# Side-chain replacements in a nanobody directed at ErpA

A methionine, set on a β-strand between a glutamate and two phenylalanines, marked the target surface examined here. The target was ErpA, a bacterial iron-sulfur cluster insertion protein, and the binder was a nanobody (VHH). All structures and binding effects described here were predicted by computation, not measured.

Target sequence: MITLTDKAAVKVKQLLESENATELALRVAVRPGGCSGYSYEMFFDGEFAADDLVQTFGDVKVVVDPASLQLLEGANLDYNDGLQDAGFKITNPNASRSCGCGQSFS

Starting nanobody: ELQLVESGGGLVQAGGSLTVSCAASGRIDFLIYEGWSRQAPGKERELVAVIDFLGDTDYADTVKGRFTISRDNAKNTLYLQMNSLKPEDTAMYYCAALLGLRGLRTYWGQGTQVTVSG

Residues were numbered sequentially along each chain, without an antibody numbering scheme. A script chose the replacements, all in the binder's three complementarity-determining regions (CDRs). Each mutant was compared with the parent sequence, meaning the best design up to that point, and succeeded it only if predicted to bind better.

## CDR3, position 32 and the hydrophobic strand residues

Replacing Ile32 with Phe in CDR1 and Val50 with Ser in CDR2 was expected to weaken binding. Neither the starting nanobody nor this mutant could be placed reliably on ErpA, so contacts offered no explanation. The starting design remained the parent sequence.

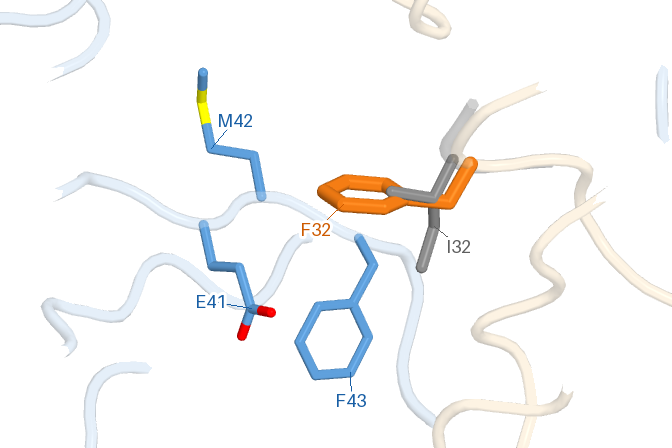
Ile32 to Phe near ErpA Glu41, Met42 and Phe43, with the old binder laid onto the new pose (old side chain gray, new orange, target residues blue). Dashes in these pictures mark polar contacts in a single prediction; a bond that most other predictions lack is treated as absent in the text.

Taken as a pair, Gly100 to Met and Leu101 to Arg in CDR3 appeared to favor predicted binding, and both were kept. A defined complex emerged, with Met100 lying against ErpA Leu26, Met42, Phe43, Phe44 and Phe88, while Arg101 found no lasting partner. A flexible, nonpolar side chain plausibly suited this hydrophobic patch, although the two replacements were not tested separately.

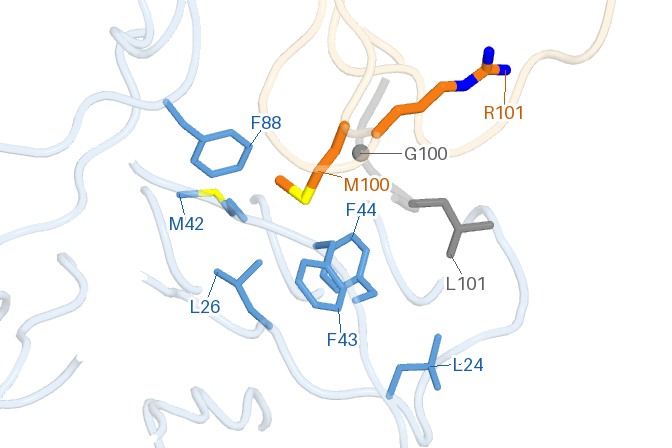
Gly100 to Met and Leu101 to Arg, with ErpA Leu26, Met42, Phe43, Phe44 and Phe88.

With Tyr59 to Trp in CDR2 and Leu104 to Met in CDR3, the binder's hold was predicted to tighten, and both were carried forward. Either aromatic residue at position 59 only grazed ErpA Leu83. Leu104 had touched target Phe88 and Phe105, whereas Met104 retained only Phe88, which binder Ile32 no longer reached. These contacts did not account for the gain.

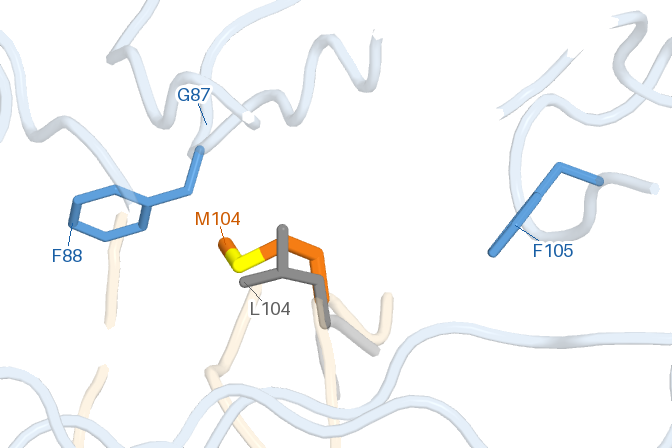
Leu104 to Met, with ErpA Gly87, Phe88 and Phe105.

The mutant combining Ile32 to Phe with Met104 to Leu was modelled as a weaker binder than the parent sequence. Phe32 kept the isoleucine's contacts with ErpA Leu15 and Tyr79 and added Lys11 and Phe88, while binder Phe30 reached target Ala21. Leu104, however, lost the methionine's contact with target Phe88, possibly because the new ring competed for that surface.

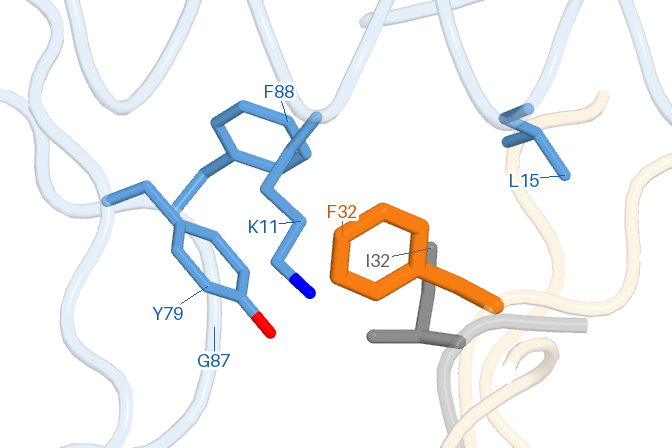
Ile32 to Phe, with ErpA Lys11, Leu15, Tyr79 and Phe88.

Reverting Met100 to Gly and Arg101 to Leu was expected to weaken binding. Gly100 merely skimmed the patch that methionine had covered, and Leu101 only brushed ErpA Phe43 and Phe44. Among other shifts, binder Arg102 lost its salt bridge to target Glu41, and binder Asp29 approached the similarly charged target Glu19. The result again suggested that the patch needed a substantial nonpolar side chain.

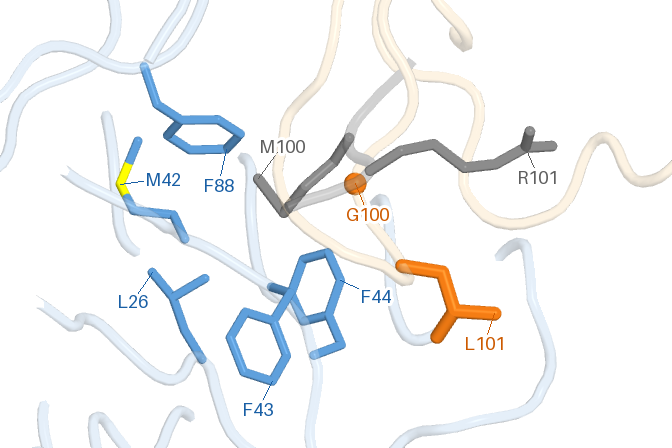
Met100 to Gly and Arg101 to Leu, with ErpA Leu26, Met42, Phe43, Phe44 and Phe88.

## The helix, the strand edge and the loop around target Leu83

Taken together, Asp52 to Tyr and Phe53 to Tyr in CDR2 appeared to favor computed binding, and both entered the parent sequence. Asp52 had scarcely reached ErpA Lys11, whereas Tyr52 rested on the target loop at Asp81 and hydrogen-bonded to the Gly82 backbone, as binder Asp58 now also did. Residue 53 shifted along the target helix from Gln14 and Leu15 to Ser18. Better anchoring of the loop was a plausible cause.

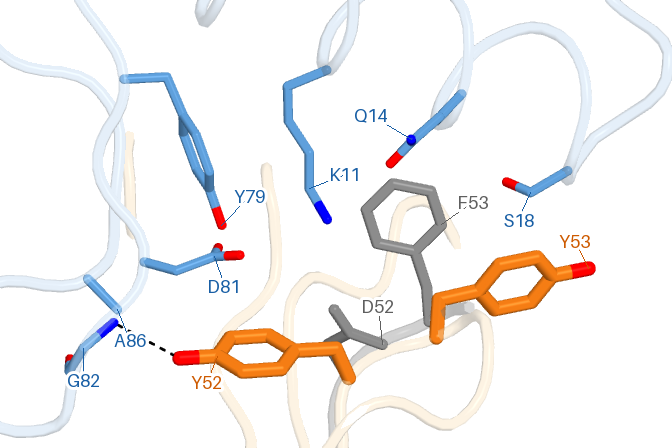
Asp52 to Tyr and Phe53 to Tyr, with ErpA Lys11, Gln14, Ser18, Asp81 and Gly82.

When Ile32 to Val and Met104 to Leu were present, the binder's hold was predicted to loosen greatly. Val32 kept ErpA Tyr79 but exchanged Lys11 for Leu15, and Leu104 kept ErpA Phe88 but exchanged Gly87 for Met42. Such modest shifts did not readily explain so large a loss, though side-chain shape may have mattered beyond hydrophobicity.

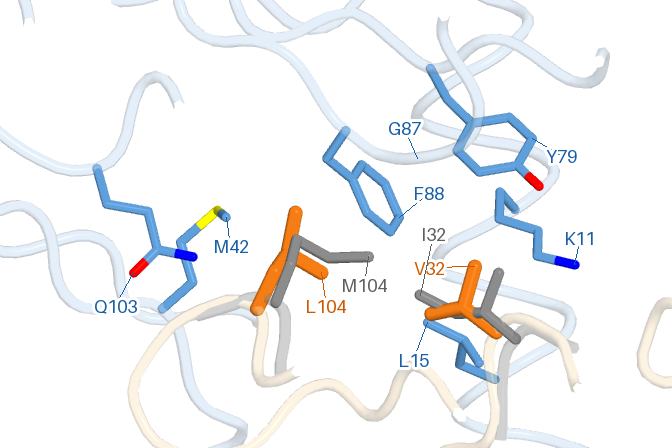
Ile32 to Val and Met104 to Leu, with ErpA Lys11, Leu15, Met42, Tyr79, Gly87 and Phe88.

Built from the same parent sequence, the mutant with Phe30 to Val, Trp59 to Met and Gly103 to Leu was computed to be much the weaker binder. It had no dependable placement. Previously, Phe30 had touched ErpA Leu15, Glu19 and Phe44, Trp59 had been peripheral, and Gly103 had formed a main-chain hydrogen bond with the backbone of ErpA Met42. Leucine may have crowded that close pairing, but its effect was not isolated.

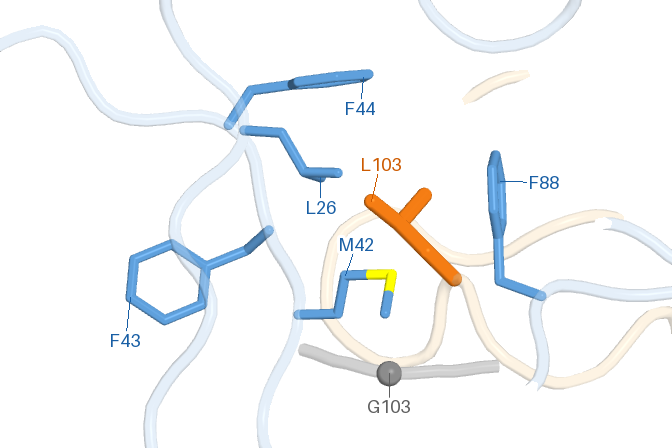
Gly103 to Leu, with ErpA Met42, Phe43, Phe44 and Phe88.

Changing Val50 to Ser and Tyr53 to Phe was expected to weaken binding severely. Val50 had lain against ErpA Leu83 and Tyr53 against ErpA Ser18, but the mutant gave no well-defined complex. Serine would be a poor partner for leucine, and phenylalanine would offer no hydroxyl to the polar residues of the helix, so either change could have contributed.

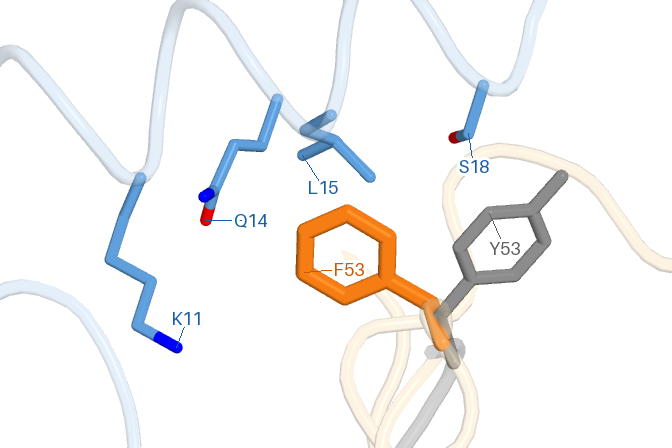
Tyr53 to Phe, with ErpA Lys11, Gln14, Leu15 and Ser18.

As a set, Phe30 to Tyr, Tyr33 to Arg and Arg102 to Lys appeared to disfavor predicted binding strongly. The binder's position became uncertain. In the parent sequence, Phe30 had met ErpA Leu15, Glu19 and Phe44, Tyr33 had covered ErpA Ala86, and Arg102 had paired with target Glu41 by charge and Met42 through the backbone. Added polarity at nonpolar contacts, or lysine's shorter reach, might have been responsible.

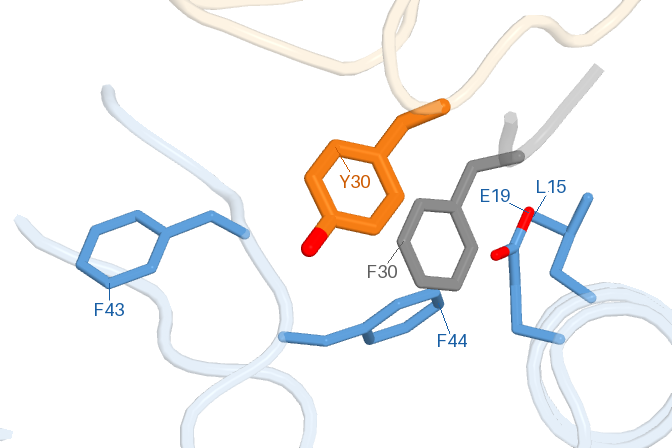
Phe30 to Tyr, with ErpA Leu15, Glu19, Phe43 and Phe44.

With Val50 to Ile and Asp58 to Leu in place, the modelled hold loosened sharply. Both positions still touched ErpA Leu83, but Leu58 lacked the aspartate's hydrogen bond to the target Gly82 backbone. Binder Tyr52 also moved its hydrogen bond from that backbone to target Asp81. Extra nonpolar bulk apparently did not compensate for disturbing the loop's polar contacts.

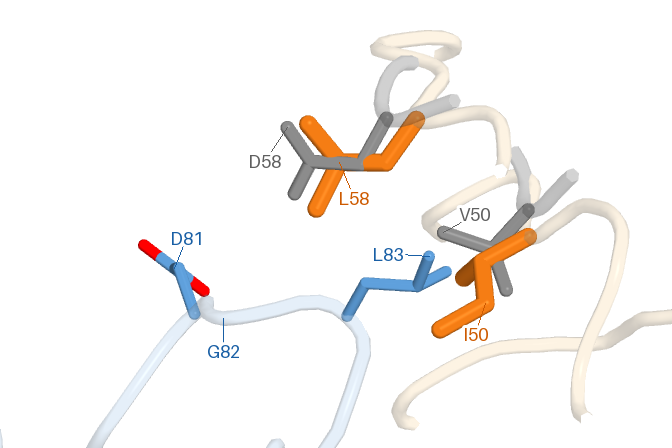
Val50 to Ile and Asp58 to Leu, with ErpA Asp81, Gly82 and Leu83.

The mutant bearing Phe30 to Trp, Val50 to Tyr and Met104 to Leu was predicted to bind far more weakly than the parent sequence. No trustworthy arrangement was obtained. The replacements had altered three contact areas at once, around ErpA Leu15, Leu83 and Phe88 respectively. The larger rings may not have fitted, though Leu104 had also featured in earlier losses.

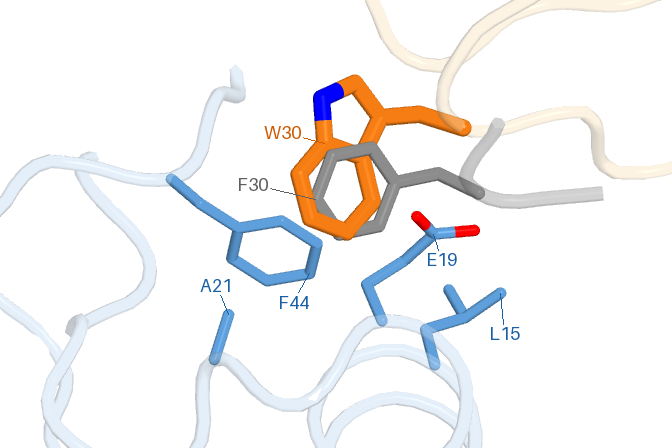
Phe30 to Trp, with ErpA Leu15, Glu19, Ala21 and Phe44.

## CDR1 and CDR2 around target Lys11

The combination of Asp29 to Asn, Tyr53 to Asn and Trp59 to Tyr was expected to leave binding about as it was, and it was not retained. Residue 29 drew back from ErpA Glu19, Asn53 traded contact with ErpA Ser18 for a hydrogen bond to Lys11, and residue 59 stayed marginal. Binder Asp58 lost its bond to target Gly82, so gains and losses may have cancelled.

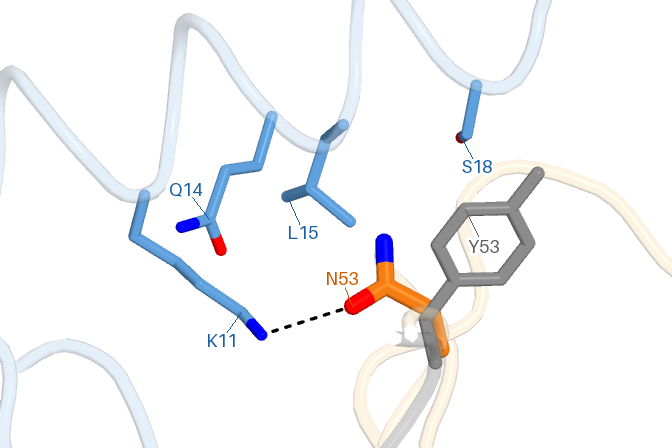
Tyr53 to Asn, with ErpA Lys11, Gln14, Leu15 and Ser18.

Considered jointly, Ile32 to Val and Tyr52 to Asp appeared to disfavor computed binding heavily. ErpA Lys11 gained a salt bridge from Asp52 and a hydrogen bond from the Val32 backbone. However, the tyrosine's contacts with target Asp81 and Gly82 disappeared, as did the bond from binder Asp58 to that glycine. A new charge pair seemed a poor substitute for holding the loop, although Val32 could have shared in the loss.

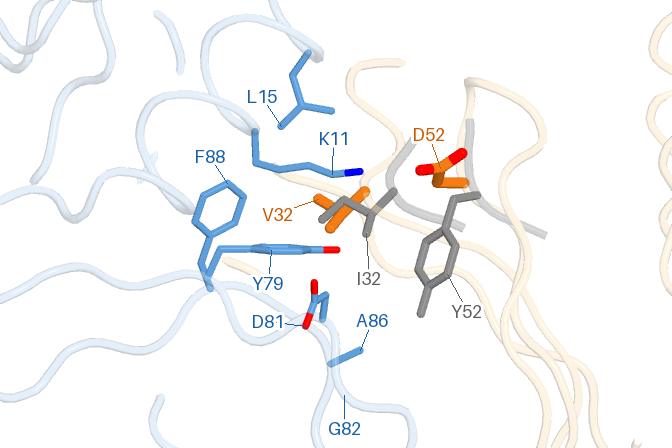
Ile32 to Val and Tyr52 to Asp, with ErpA Lys11, Leu15, Tyr79, Asp81 and Gly82.

Given Asp29 to Asn, Phe30 to Val and Tyr53 to His, the binder's hold was predicted to tighten, and all three were adopted. Whereas Tyr53 had simply leaned on ErpA Ser18, His53 hydrogen-bonded to target Lys11 and Ser18 and nestled against Lys11, Gln14 and Leu15. Val30 preserved contact with ErpA Leu15, Glu19 and Phe44 but lost a backbone hydrogen bond to Glu19, near which Asn29 removed a negative charge. Histidine's compact, polar ring plausibly suited the helix, but credit could not be assigned individually.

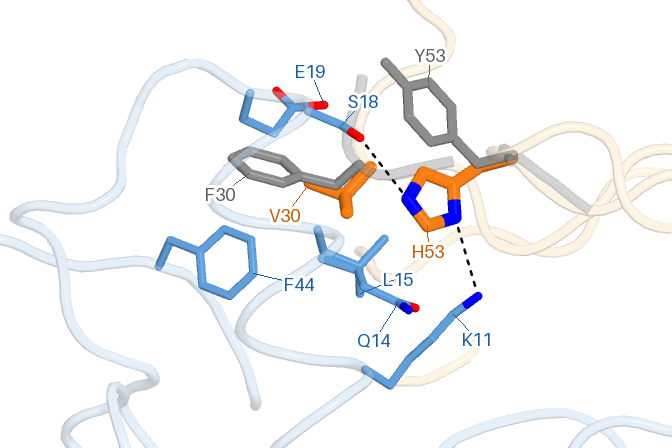
Phe30 to Val and Tyr53 to His, with ErpA Lys11, Gln14, Leu15, Ser18, Glu19 and Phe44.

## The helix face and the surroundings of target Phe88

The mutant with Ile32 to Phe and His53 to Phe, built from the new parent sequence, was modelled as by far the weaker binder. It could not be positioned with confidence. Phe53 would be unable to reproduce the histidine's hydrogen bonds to ErpA Lys11 and Ser18, and Phe32 may have fitted less well than isoleucine beside ErpA Leu15 and Tyr79.

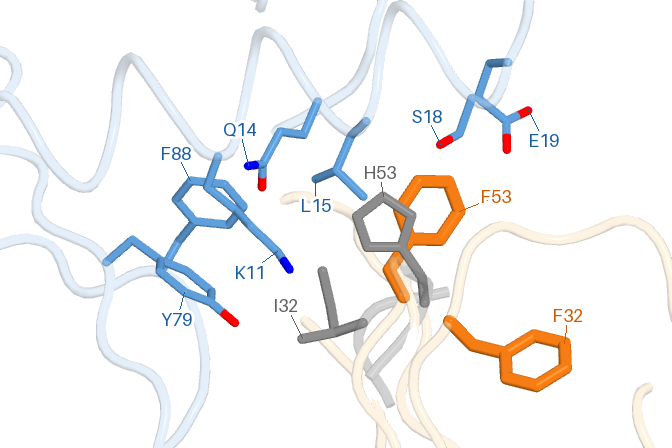
Ile32 to Phe and His53 to Phe, laid onto the earlier design's pose, with ErpA Lys11, Leu15, Ser18 and Tyr79.

Exchanging Tyr33 for Phe and Met104 for Leu was expected to weaken binding greatly. Residue 33 still covered ErpA Ala86, while Leu104 again traded ErpA Gly87 for Met42, keeping Phe88 and a backbone hydrogen bond to Gln103. Binder Met100 lost target Phe88, and binder Leu98 lost target Ala86. Branched leucine may have unsettled its CDR3 neighbors, though a role for the tyrosine hydroxyl was not excluded.

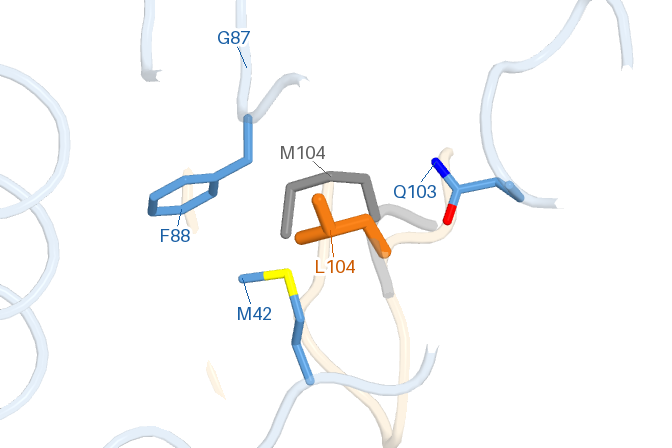
Met104 to Leu, with ErpA Met42, Gly87, Phe88 and Gln103.

In combination, Asp58 to Leu and Met104 to Tyr appeared to disfavor predicted binding strongly. Asp58 had adjoined ErpA Leu83, and Met104 had lain over ErpA Gly87 and Phe88, where a rigid ring might not fit. The mutant yielded no reliable structure against which to check this, and Leu58 had already accompanied a large loss.

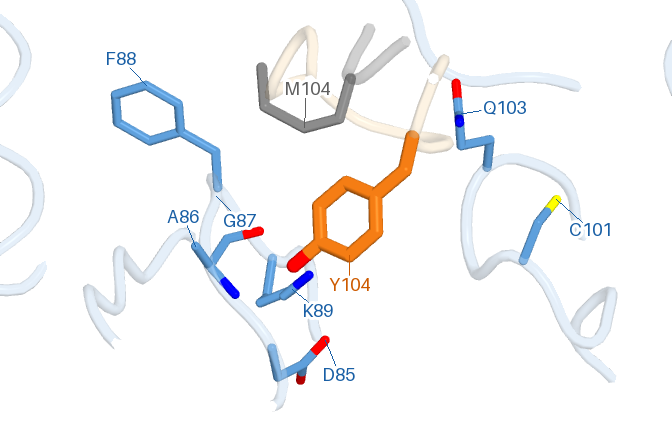
Met104 to Tyr, laid onto the earlier design's pose, with ErpA Ala86, Gly87, Phe88 and Gln103.

With Val50 to Ser and His53 to Phe present, the computed hold loosened drastically. No convincing complex was found. The pair presumably eroded nonpolar contact with ErpA Leu83 while removing the hydrogen bonds to ErpA Lys11 and Ser18.

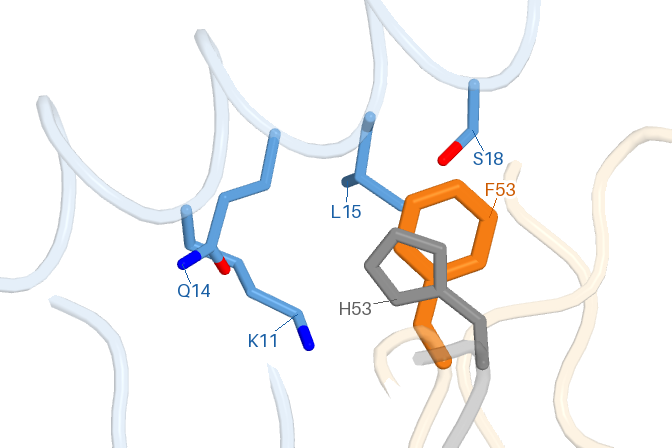
His53 to Phe, laid onto the earlier design's pose, with ErpA Lys11, Gln14, Leu15 and Ser18.

## The assembled interface

The best design differed from the start by Asn29, Val30, Tyr52, His53, Trp59, Met100, Arg101 and Met104. It was predicted to bind far better than the starting nanobody, through a confidently modelled interface.

Final nanobody: ELQLVESGGGLVQAGGSLTVSCAASGRINVLIYEGWSRQAPGKERELVAVIYHLGDTDWADTVKGRFTISRDNAKNTLYLQMNSLKPEDTAMYYCAALLMRRGMRTYWGQGTQVTVSG

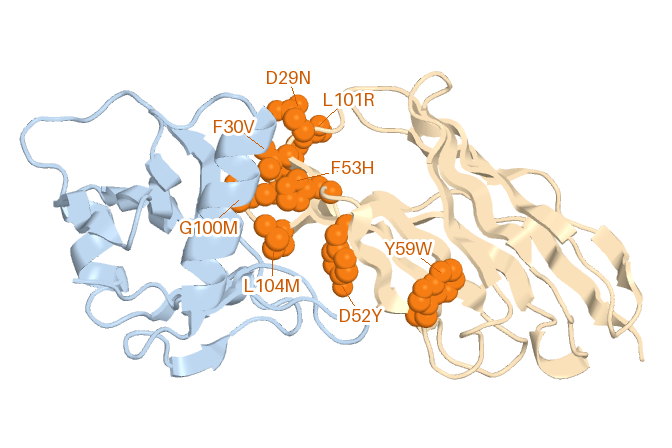
The final complex, with ErpA pale blue, the binder pale orange and side chains that differ from the start as orange spheres.

In CDR3, the predictions favored flexible, unbranched nonpolar side chains: Met100 against ErpA Leu26, Met42, Phe44 and Phe88, and Met104 over ErpA Gly87 and Phe88. Between them, Arg102 supplied a positive charge for target Glu41 and joined Gly103 in pairing with the target Met42 backbone.

In CDR2, they favored a small nonpolar Val50 beside ErpA Leu83, a retained Asp58, and rings capable of hydrogen bonding: Tyr52 for the target loop and His53 for the helix. In CDR1, aliphatic Val30 and Ile32 met ErpA Leu15, and aromatic Tyr33 covered ErpA Ala86. Binder positions 29, 59 and 101 made little direct contact.

Because every mutant carried several replacements, preferences at single positions remained inferences. With that limit, the predictions favored avoiding Phe or Val at binder position 32, polar or larger residues at 50, Asp at 52, Phe at 53, Leu at 58 or 103, Gly at 100, and Leu or Tyr at 104.